# Shaping an antibody interface against a RepL domain protein

The target is the plasmid replication protein RepL domain-containing protein from Bacillota, possibly a single domain of it: MYWAAIIRETFSKLYKDNINGAGYRVFFFLCSEANIDTNIASVSQKRIAEVLGMNKSTVSKAIHLLLDDQYLARTSSGFMINPNLIYAGKGYENEREALREDFSDNLTKIGINQKFELDEETGQLEEPFR

The starting antibody Fv has a heavy chain (HC) and a light chain (LC), each numbered sequentially: VH: EVKLLESGPGLVQPSQTLSLTCTVSGFSLTSFSVSWVRQPPGKGLEWIAAIRHNGIKEYNSALKSRLSINRDTSKSQVFLKMNSLQTEDTAIYFCTRWRRSYALDYWGPGTMVTVSS VL: DIQMTQSPPSLSASLGDKVTITCQASQDVLNYLAWYQQKPGKAPRQLIRYVSKLSLGTPSRFSGSGSGRDFSFSISNVASEDIASYYCLQNVDLTTFGAGTKLEIK

Folding the sequences together gives this model.
Amino acid sequence: MYWAAIIRETFSKLYKDNINGAGYRVFFFLCSEANIDTNIASVSQKRIAEVLGMNKSTVSKAIHLLLDDQYLARTSSGFMINPNLIYAGKGYENEREALREDFSDNLTKIGINQKFELDEETGQLEEPFR
Amino acid sequence: EVKLLESGPGLVQPSQTLSLTCTVSGFSLTSFSVSWVRQPPGKGLEWIAAIRHNGIKEYNSALKSRLSINRDTSKSQVFLKMNSLQTEDTAIYFCTRWRRSYALDYWGPGTMVTVSS
Amino acid sequence: DIQMTQSPPSLSASLGDKVTITCQASQDVLNYLAWYQQKPGKAPRQLIRYVSKLSLGTPSRFSGSGSGRDFSFSISNVASEDIASYYCLQNVDLTTFGAGTKLEIK
Repeated sequence: MYWAAIIRETFSKLYKDNINGAGYRVFFFLCSEANIDTNIASVSQKRIAEVLGMNKSTVSKAIHLLLDDQYLARTSSGFMINPNLIYAGKGYENEREALREDFSDNLTKIGINQKFELDEETGQLEEPFR
Repeated sequence: EVKLLESGPGLVQPSQTLSLTCTVSGFSLTSFSVSWVRQPPGKGLEWIAAIRHNGIKEYNSALKSRLSINRDTSKSQVFLKMNSLQTEDTAIYFCTRWRRSYALDYWGPGTMVTVSS
Repeated sequence: DIQMTQSPPSLSASLGDKVTITCQASQDVLNYLAWYQQKPGKAPRQLIRYVSKLSLGTPSRFSGSGSGRDFSFSISNVASEDIASYYCLQNVDLTTFGAGTKLEIK
């Protein structure tokens, strides 16, 4: 599959969070590497640095920003792209719902509250407490 | 419309194996987890097992050695087995839908299981 | 495993009262805390999820608060239809119910 689904509100989050240029480059690279079934990009920070022509500290800071704003969650096998924002596969409803649950589980495993979730009825990113 | 319905034997004898089936509709077992919760007469609610959307199985630690949960996603069914039944296993058994952000949001009506000789 | 200590085990209230039920978890539950109502002979009904978010159809006189390990559930303006047992639940690591609180109207 050479298509991915992006939630329209993801564009708004991207410009409002104002992640820096390195952050955008790293994020889009990870999205391009994500497995279509799992939303996980299995790449090392060293490999990211090599492909993007960035030094290691720049990649590390970019990953930190992406994790803090929950564009990514850390997993045992790589970085999971947040399926509330982007689905690397076809984006069928049941598959999206299952991946969103997987993302929530990856955050919970390391003691982190999920900061937002997609409301599929409205297309908005909502805070879980609301 | 989301529905869950339990089915089971009603009356069983001590030392036998309990087999329960939860039949669901209105959602996919690959998107939501299903949990089993029991309630002995006059007592509180006790979570006993779950099978996650991805097939991971979870069990109440005190009961784990006697429990087995399985599913058939194509038939929308979840199965619970409990070995070595005792009279204190007498309870209403519920199946219920689970997702982390929603907790246990939809419940079946429950099925009474009586363990008596 | 996470233990949930729910208090009190029973309450007696008059119509119109405000009542409060508490739950304490043995460890942080990351706000994955819900409250259930069960009327005699019925399956439980979710009233509140995620500490304070009212589930669909829950009257606004029900409320939840707390964080970390310590949580409260309140009914303002108690009505006769509120006669039930109430349970807290954590769902961060496995699932654990509190022991329950039986509410009676005197």

All structures and binding effects here are model predictions, and experiments might show something different.

## The heavy-chain loops and the target helix

The first mutant combines HC S31K and HC H53Y, and it comes out far behind the starting design in the prediction. Before the swaps, HC Ser31 in CDR-H1 hydrogen-bonds to target Asn94. HC His53 in CDR-H2 rests against target Ala98 and Glu101, with hydrogen bonds to Asp102 and the Ala98 backbone. The mutant cannot be placed reliably on the target. Larger side chains may crowd this helix, but neither swap can be blamed alone. The starting design remains the running best.

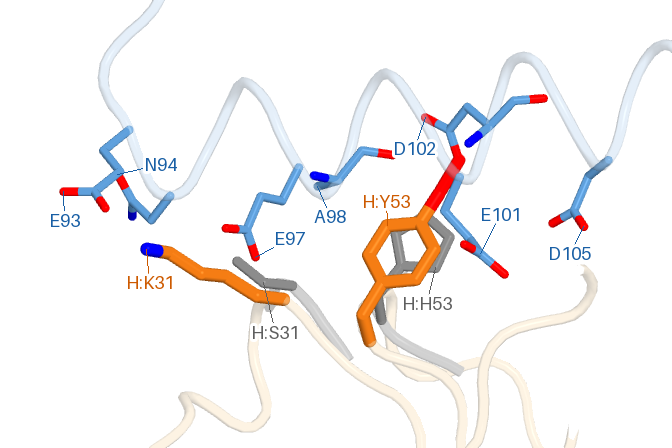
HC S31K and HC H53Y near target Asn94, Ala98, Glu101 and Asp102, with old side chains in gray, new ones in orange and target residues in blue. Here and below, any dashes link polar atoms that lie close in one sampled model; the text goes by what most predictions agree on, which may be fewer bonds.

HC N54R, in CDR-H2, is expected to help. HC Asn54 only grazes target Asp102, whereas arginine forms a salt bridge with it. Elsewhere, HC Arg100 gains a hydrogen bond to target Thr108, and HC Ser31 loses one to target Asn94. A long, positive side chain probably suits this acidic face of the helix. The mutant becomes the running best.

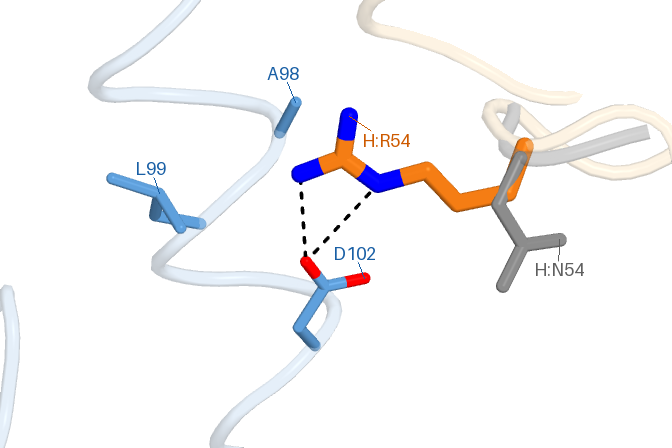
HC N54R beside target Ala98, Leu99 and Asp102.

With HC R100N, in CDR-H3, predicted affinity is lower. The arginine makes a salt bridge to target Asp105 and both packs against and hydrogen-bonds to target Thr108. Asparagine keeps the backbone hydrogen bond to target Glu101, packs against that residue and hydrogen-bonds to target Ser104 and Asp105. Its neighbour HC Arg99, however, loses a salt bridge to target Glu101. Neutral hydrogen bonds seem a poor trade for charge pairing here, and the swap is dropped.

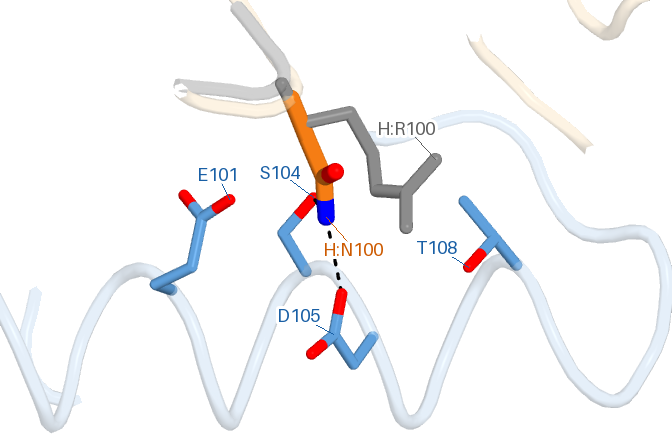
HC R100N with target Glu101, Ser104, Asp105 and Thr108.

Pairing HC R99E with HC Y102F puts the mutant far behind in the prediction. HC Arg99 forms a salt bridge with target Glu101, although it also lies near the target's own Arg100, while HC Tyr102 merely brushes target Glu117. No dependable bound arrangement emerges after the swaps. Glutamate could relieve the repulsion from target Arg100, but it would set a negative charge against target Glu101. That is a plausible cause, though its effect cannot be separated from the loss of the tyrosine hydroxyl. Neither swap is kept.

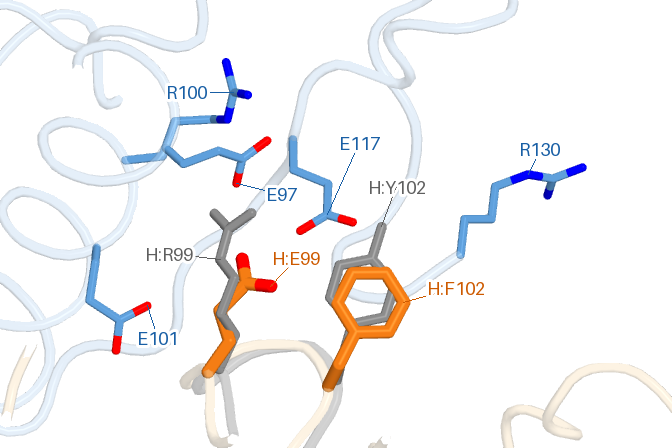
HC R99E and HC Y102F with target Glu97, Arg100, Glu101 and Glu117.

## The light-chain contacts and CDR-H2

LC Y50N, in CDR-L2, comes out ahead in the prediction. In the running best, LC Tyr50 hydrogen-bonds to the backbone of target Gln114. Asparagine instead lies against Pro128 and Phe129 in the target's C-terminal loop. LC Tyr32 also gains contact with target Phe129, while HC Phe32 loses its packing against target Glu97. The smaller side chain may let the target loop settle more closely against the light chain. This swap joins HC N54R in the running best.

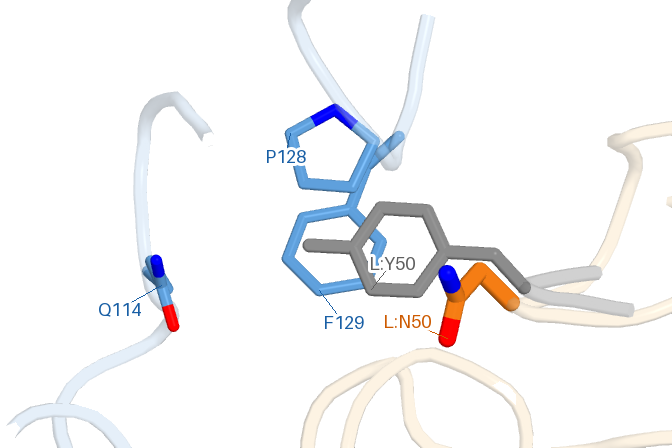
LC Y50N with target Gln114, Pro128 and Phe129.

In CDR-L1, LC L30G is expected to hurt. Leucine sits against target Thr108 and Gly111, where the helix gives way to a loop. Glycine has only a glancing contact with target Asn113, and a new hydrogen bond from LC Tyr32 to the target Gln114 backbone does not make up the difference. Lost nonpolar packing is the likely cost, perhaps along with a more flexible loop. Leucine stays.

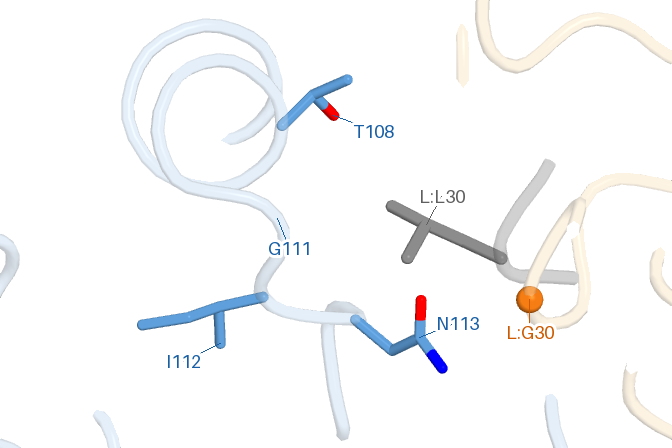
LC L30G near target Thr108, Gly111, Ile112 and Asn113.

Back in CDR-H2, HC R52V lowers predicted affinity. HC Arg52 forms salt bridges with target Glu101 and Asp105, about a helical turn apart, whereas valine makes no lasting contact with the target. It appears to lack both the reach and the charge for these carboxylates, and the running best keeps its arginine.

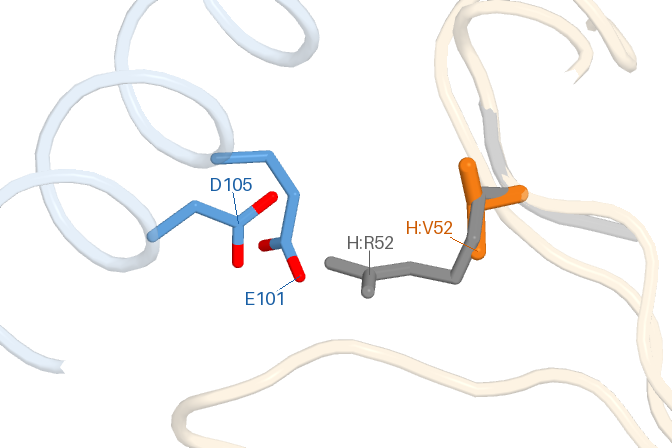
HC R52V with target Glu101 and Asp105.

LC N31D leaves predicted affinity about the same. LC Asn31 leans on target Phe129. Aspartate preserves that contact and adds packing and hydrogen bonds to target Asn113. The added contacts do not explain the level result, though the cost of stripping water from a carboxylate might offset them. The swap is not carried forward.

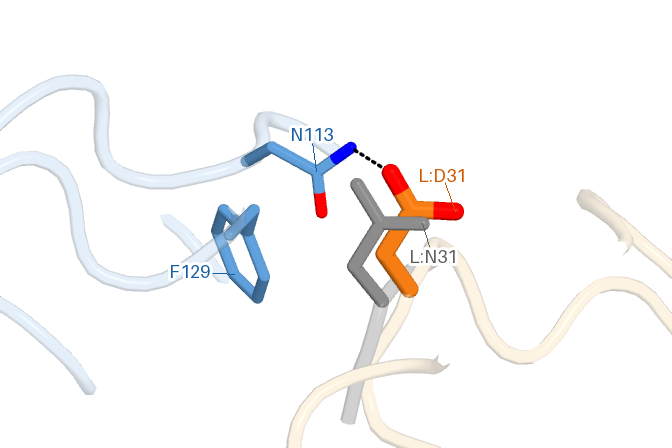
LC N31D with target Asn113 and Phe129.

Predicted affinity is much lower with LC L30E. Glutamate gives up leucine's packing against target Thr108 and Gly111 and lies against target Asn113 instead, while HC Phe32 regains contact with target Glu97. A charged group is probably a poor substitute on a patch that leucine covers with hydrocarbon, and the mutant is set aside.

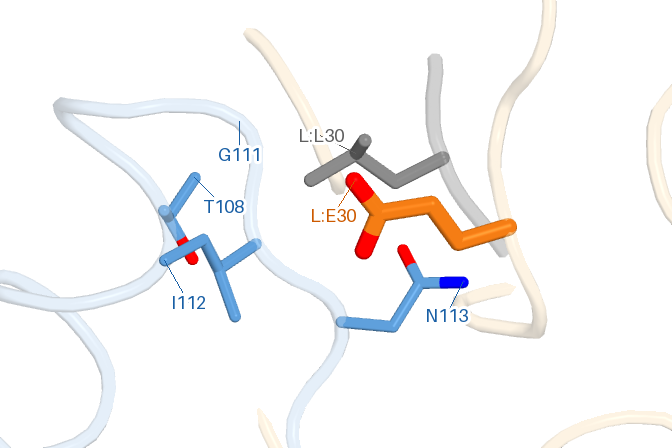
LC L30E beside target Thr108, Gly111, Ile112 and Asn113.

LC L30Y also falls far behind in the prediction. Tyrosine contacts target Gly111 and Asn113 but misses Thr108, and HC Phe32 again meets target Glu97. The rigid ring may be too bulky to fit as leucine does. Glycine, glutamate and tyrosine all lose the contact with target Thr108, which suggests that a medium-sized aliphatic side chain suits this spot. LC Leu30 is retained.

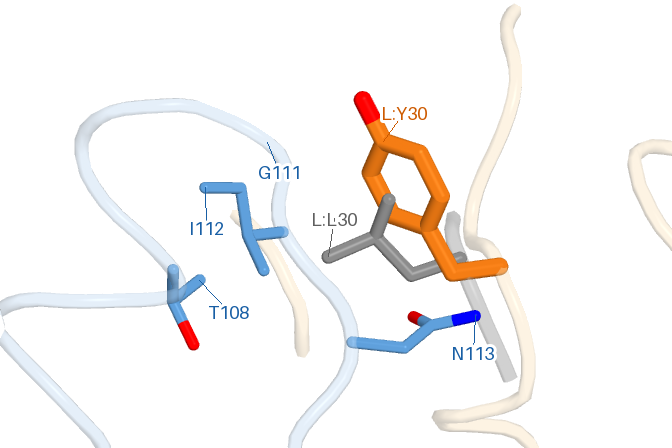
LC L30Y with target Thr108, Gly111, Ile112 and Asn113.

## CDR-H1 and CDR-H2 along the acidic face

HC R54L is expected to hurt greatly. In the running best, HC Arg54 now forms salt bridges with both Glu95 and Asp102 of the target. With leucine, the model finds no trustworthy placement for the antibody. The swap removes the positive charge and would put a nonpolar group beside carboxylates, either of which could be costly. It is discarded.

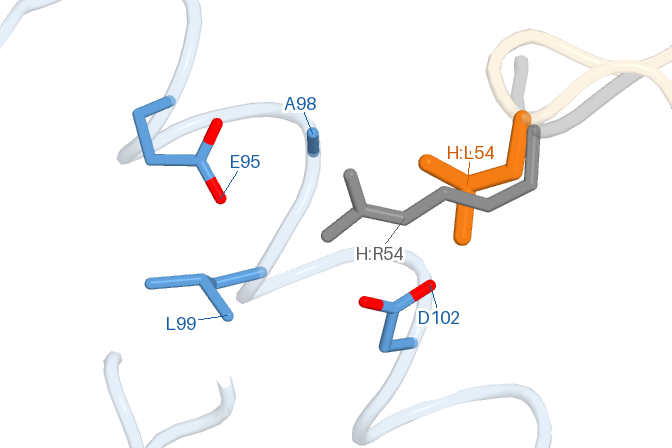
HC R54L laid onto the earlier design's pose, with target Glu95, Ala98, Leu99 and Asp102.

The HC R54V mutant likewise comes out far behind in the prediction. Its position on the target is uncertain too, and valine cannot replace the salt bridges to target Glu95 and Asp102. Since a smaller nonpolar residue fares much as leucine does, missing charge and polarity seem a likelier cause than crowding. Arginine remains.

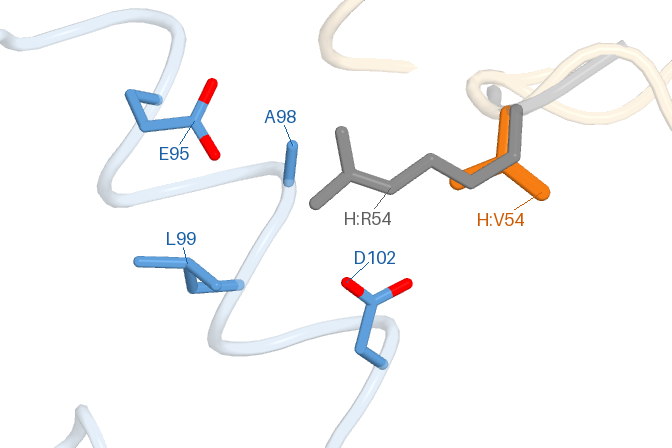
HC R54V overlaid on the earlier design's pose, near target Glu95, Ala98, Leu99 and Asp102.

In CDR-H1, HC F32Y makes essentially no difference to the prediction. Phenylalanine and tyrosine both only skim target Glu97, so the added hydroxyl apparently finds no useful partner. The running best keeps phenylalanine.

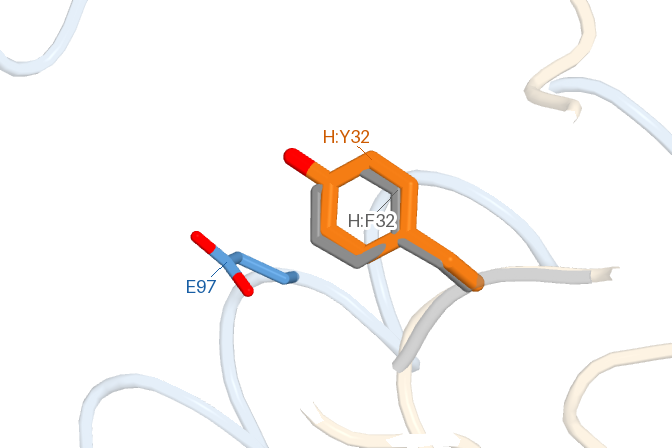
HC F32Y beside target Glu97.

On its own, HC H53Y gives a lower predicted affinity. Tyrosine keeps histidine's packing against target Ala98 and Glu101, extends it to Asp102, and hydrogen-bonds to Asp102 and Asp105. However, the hydrogen bond to the target Ala98 backbone disappears, as does the contact between LC Tyr32 and target Phe129. The compact histidine may fit the helix better, and it is kept. The setback is smaller than when HC S31K accompanies this swap, hinting that lysine adds a cost, although the two mutants have different backgrounds.

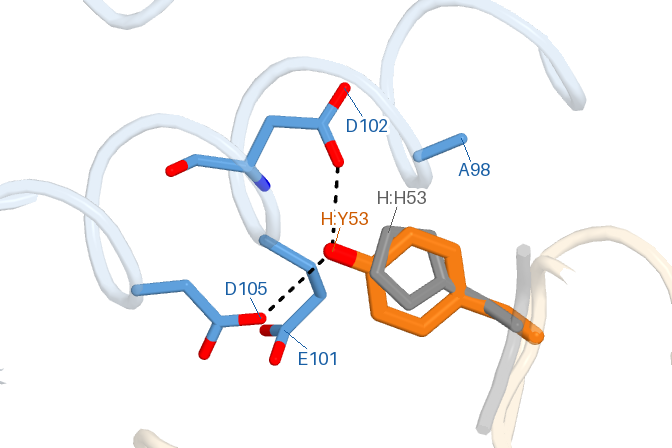
HC H53Y with target Ala98, Glu101, Asp102 and Asp105.

## From the target's C-terminal loop back to the helix

LC Y32L, in CDR-L1, raises predicted affinity. Both tyrosine and leucine rest against target Phe129, so the local contact does not explain the gain. Elsewhere, the backbone of LC Leu30 gains a hydrogen bond to target Asn113, and HC Ser28 comes against target Asn94. Leucine may preserve the nonpolar contact while letting the antibody seat better. This mutant is the new running best.

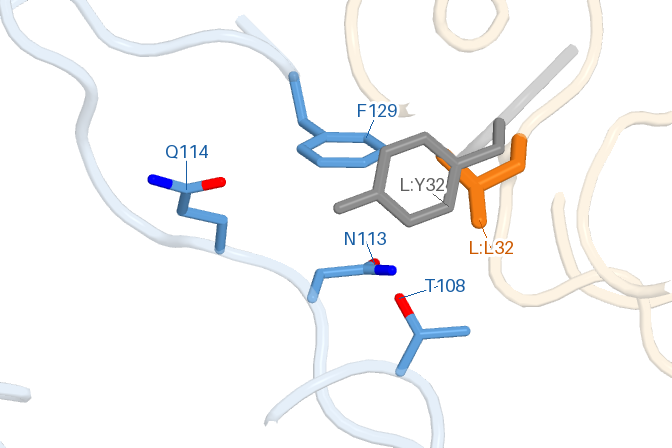
LC Y32L with target Thr108, Asn113, Gln114 and Phe129.

Together, HC S101T and LC T95A come out ahead in the prediction. In CDR-H3, HC Thr101 keeps serine's hydrogen bond to target Glu117 and adds packing against target Pro128 and Phe129. LC position 95, in CDR-L3, has no persistent target contact before or after. LC Asn31 gains a hydrogen bond to target Asn113 and LC Lys53 gains one to the target Glu127 backbone, while HC Ser28 and HC Arg99 lose some packing against the helix. The extra methyl group of HC Thr101 is an appealing explanation, but neither swap is tested alone. Both enter the running best.

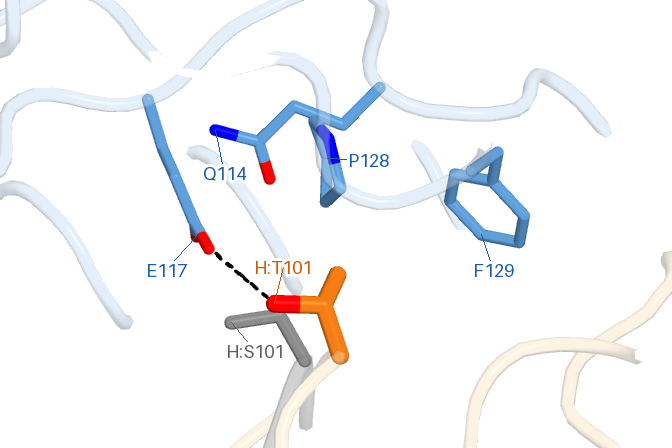
HC S101T with target Gln114, Glu117, Pro128 and Phe129.

Repeated on this background, HC R54L gives a much lower predicted affinity. This time the mutant can be placed, and leucine scarcely reaches target Asp102, where arginine pairs with both Glu95 and Asp102. HC Arg52 gains a salt bridge to target Glu101, but HC His53, HC Thr101 and LC Asn31 each lose some contact. The recurring penalty suggests that gains elsewhere cannot replace this charge pairing, and the swap is rejected.

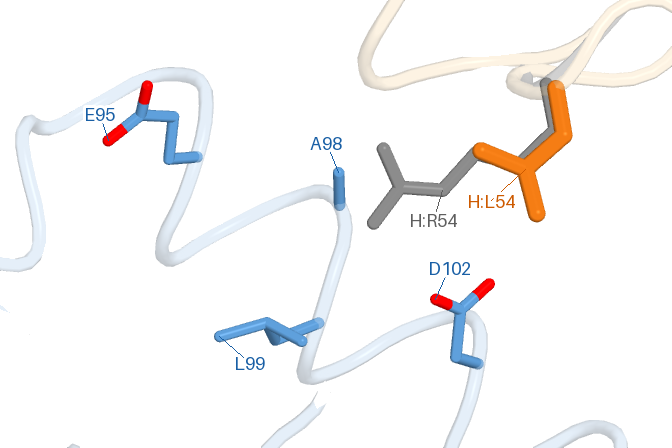
HC R54L with target Glu95, Ala98, Leu99 and Asp102.

## The whole interface

The best design overall carries HC N54R, HC S101T, LC Y32L, LC Y50N and LC T95A. It comes out far ahead of the starting design in the prediction, and its interface is modelled with confidence.

Its sequence is: VH: EVKLLESGPGLVQPSQTLSLTCTVSGFSLTSFSVSWVRQPPGKGLEWIAAIRHRGIKEYNSALKSRLSINRDTSKSQVFLKMNSLQTEDTAIYFCTRWRRTYALDYWGPGTMVTVSS VL: DIQMTQSPPSLSASLGDKVTITCQASQDVLNLLAWYQQKPGKAPRQLIRNVSKLSLGTPSRFSGSGSGRDFSFSISNVASEDIASYYCLQNVDLATFGAGTKLEIK

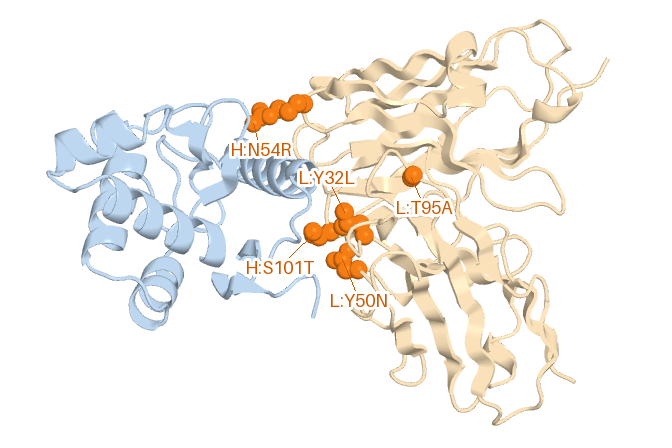
The whole final complex, with the target in pale blue, the binder in pale orange and side chains that differ from the start as orange spheres.

Along the target's acidic helix, the predictions favor long, positive side chains. HC Arg54 pairs with target Glu95 and Asp102, HC Arg99 with target Glu101, and HC Arg52 and HC Arg100 with target Asp105. Among them, the compact HC His53 supplies packing and hydrogen bonds.

Against the target's loops, they favor modestly sized, uncharged residues. LC Leu30 covers target Thr108, Gly111 and Ile112. LC Asn31, LC Leu32, LC Asn50 and HC Thr101 gather around target Phe129, with the threonine also hydrogen-bonding to target Glu117.

The predictions argue against trading the helix-facing arginines for shorter neutral residues, and probably for acidic ones, against tyrosine at HC position 53, and against tiny, acidic or aromatic residues at LC position 30. Extra hydrogen bonds alone do not reliably raise predicted affinity: matching charge on the helix and shape on the loops appears to matter more.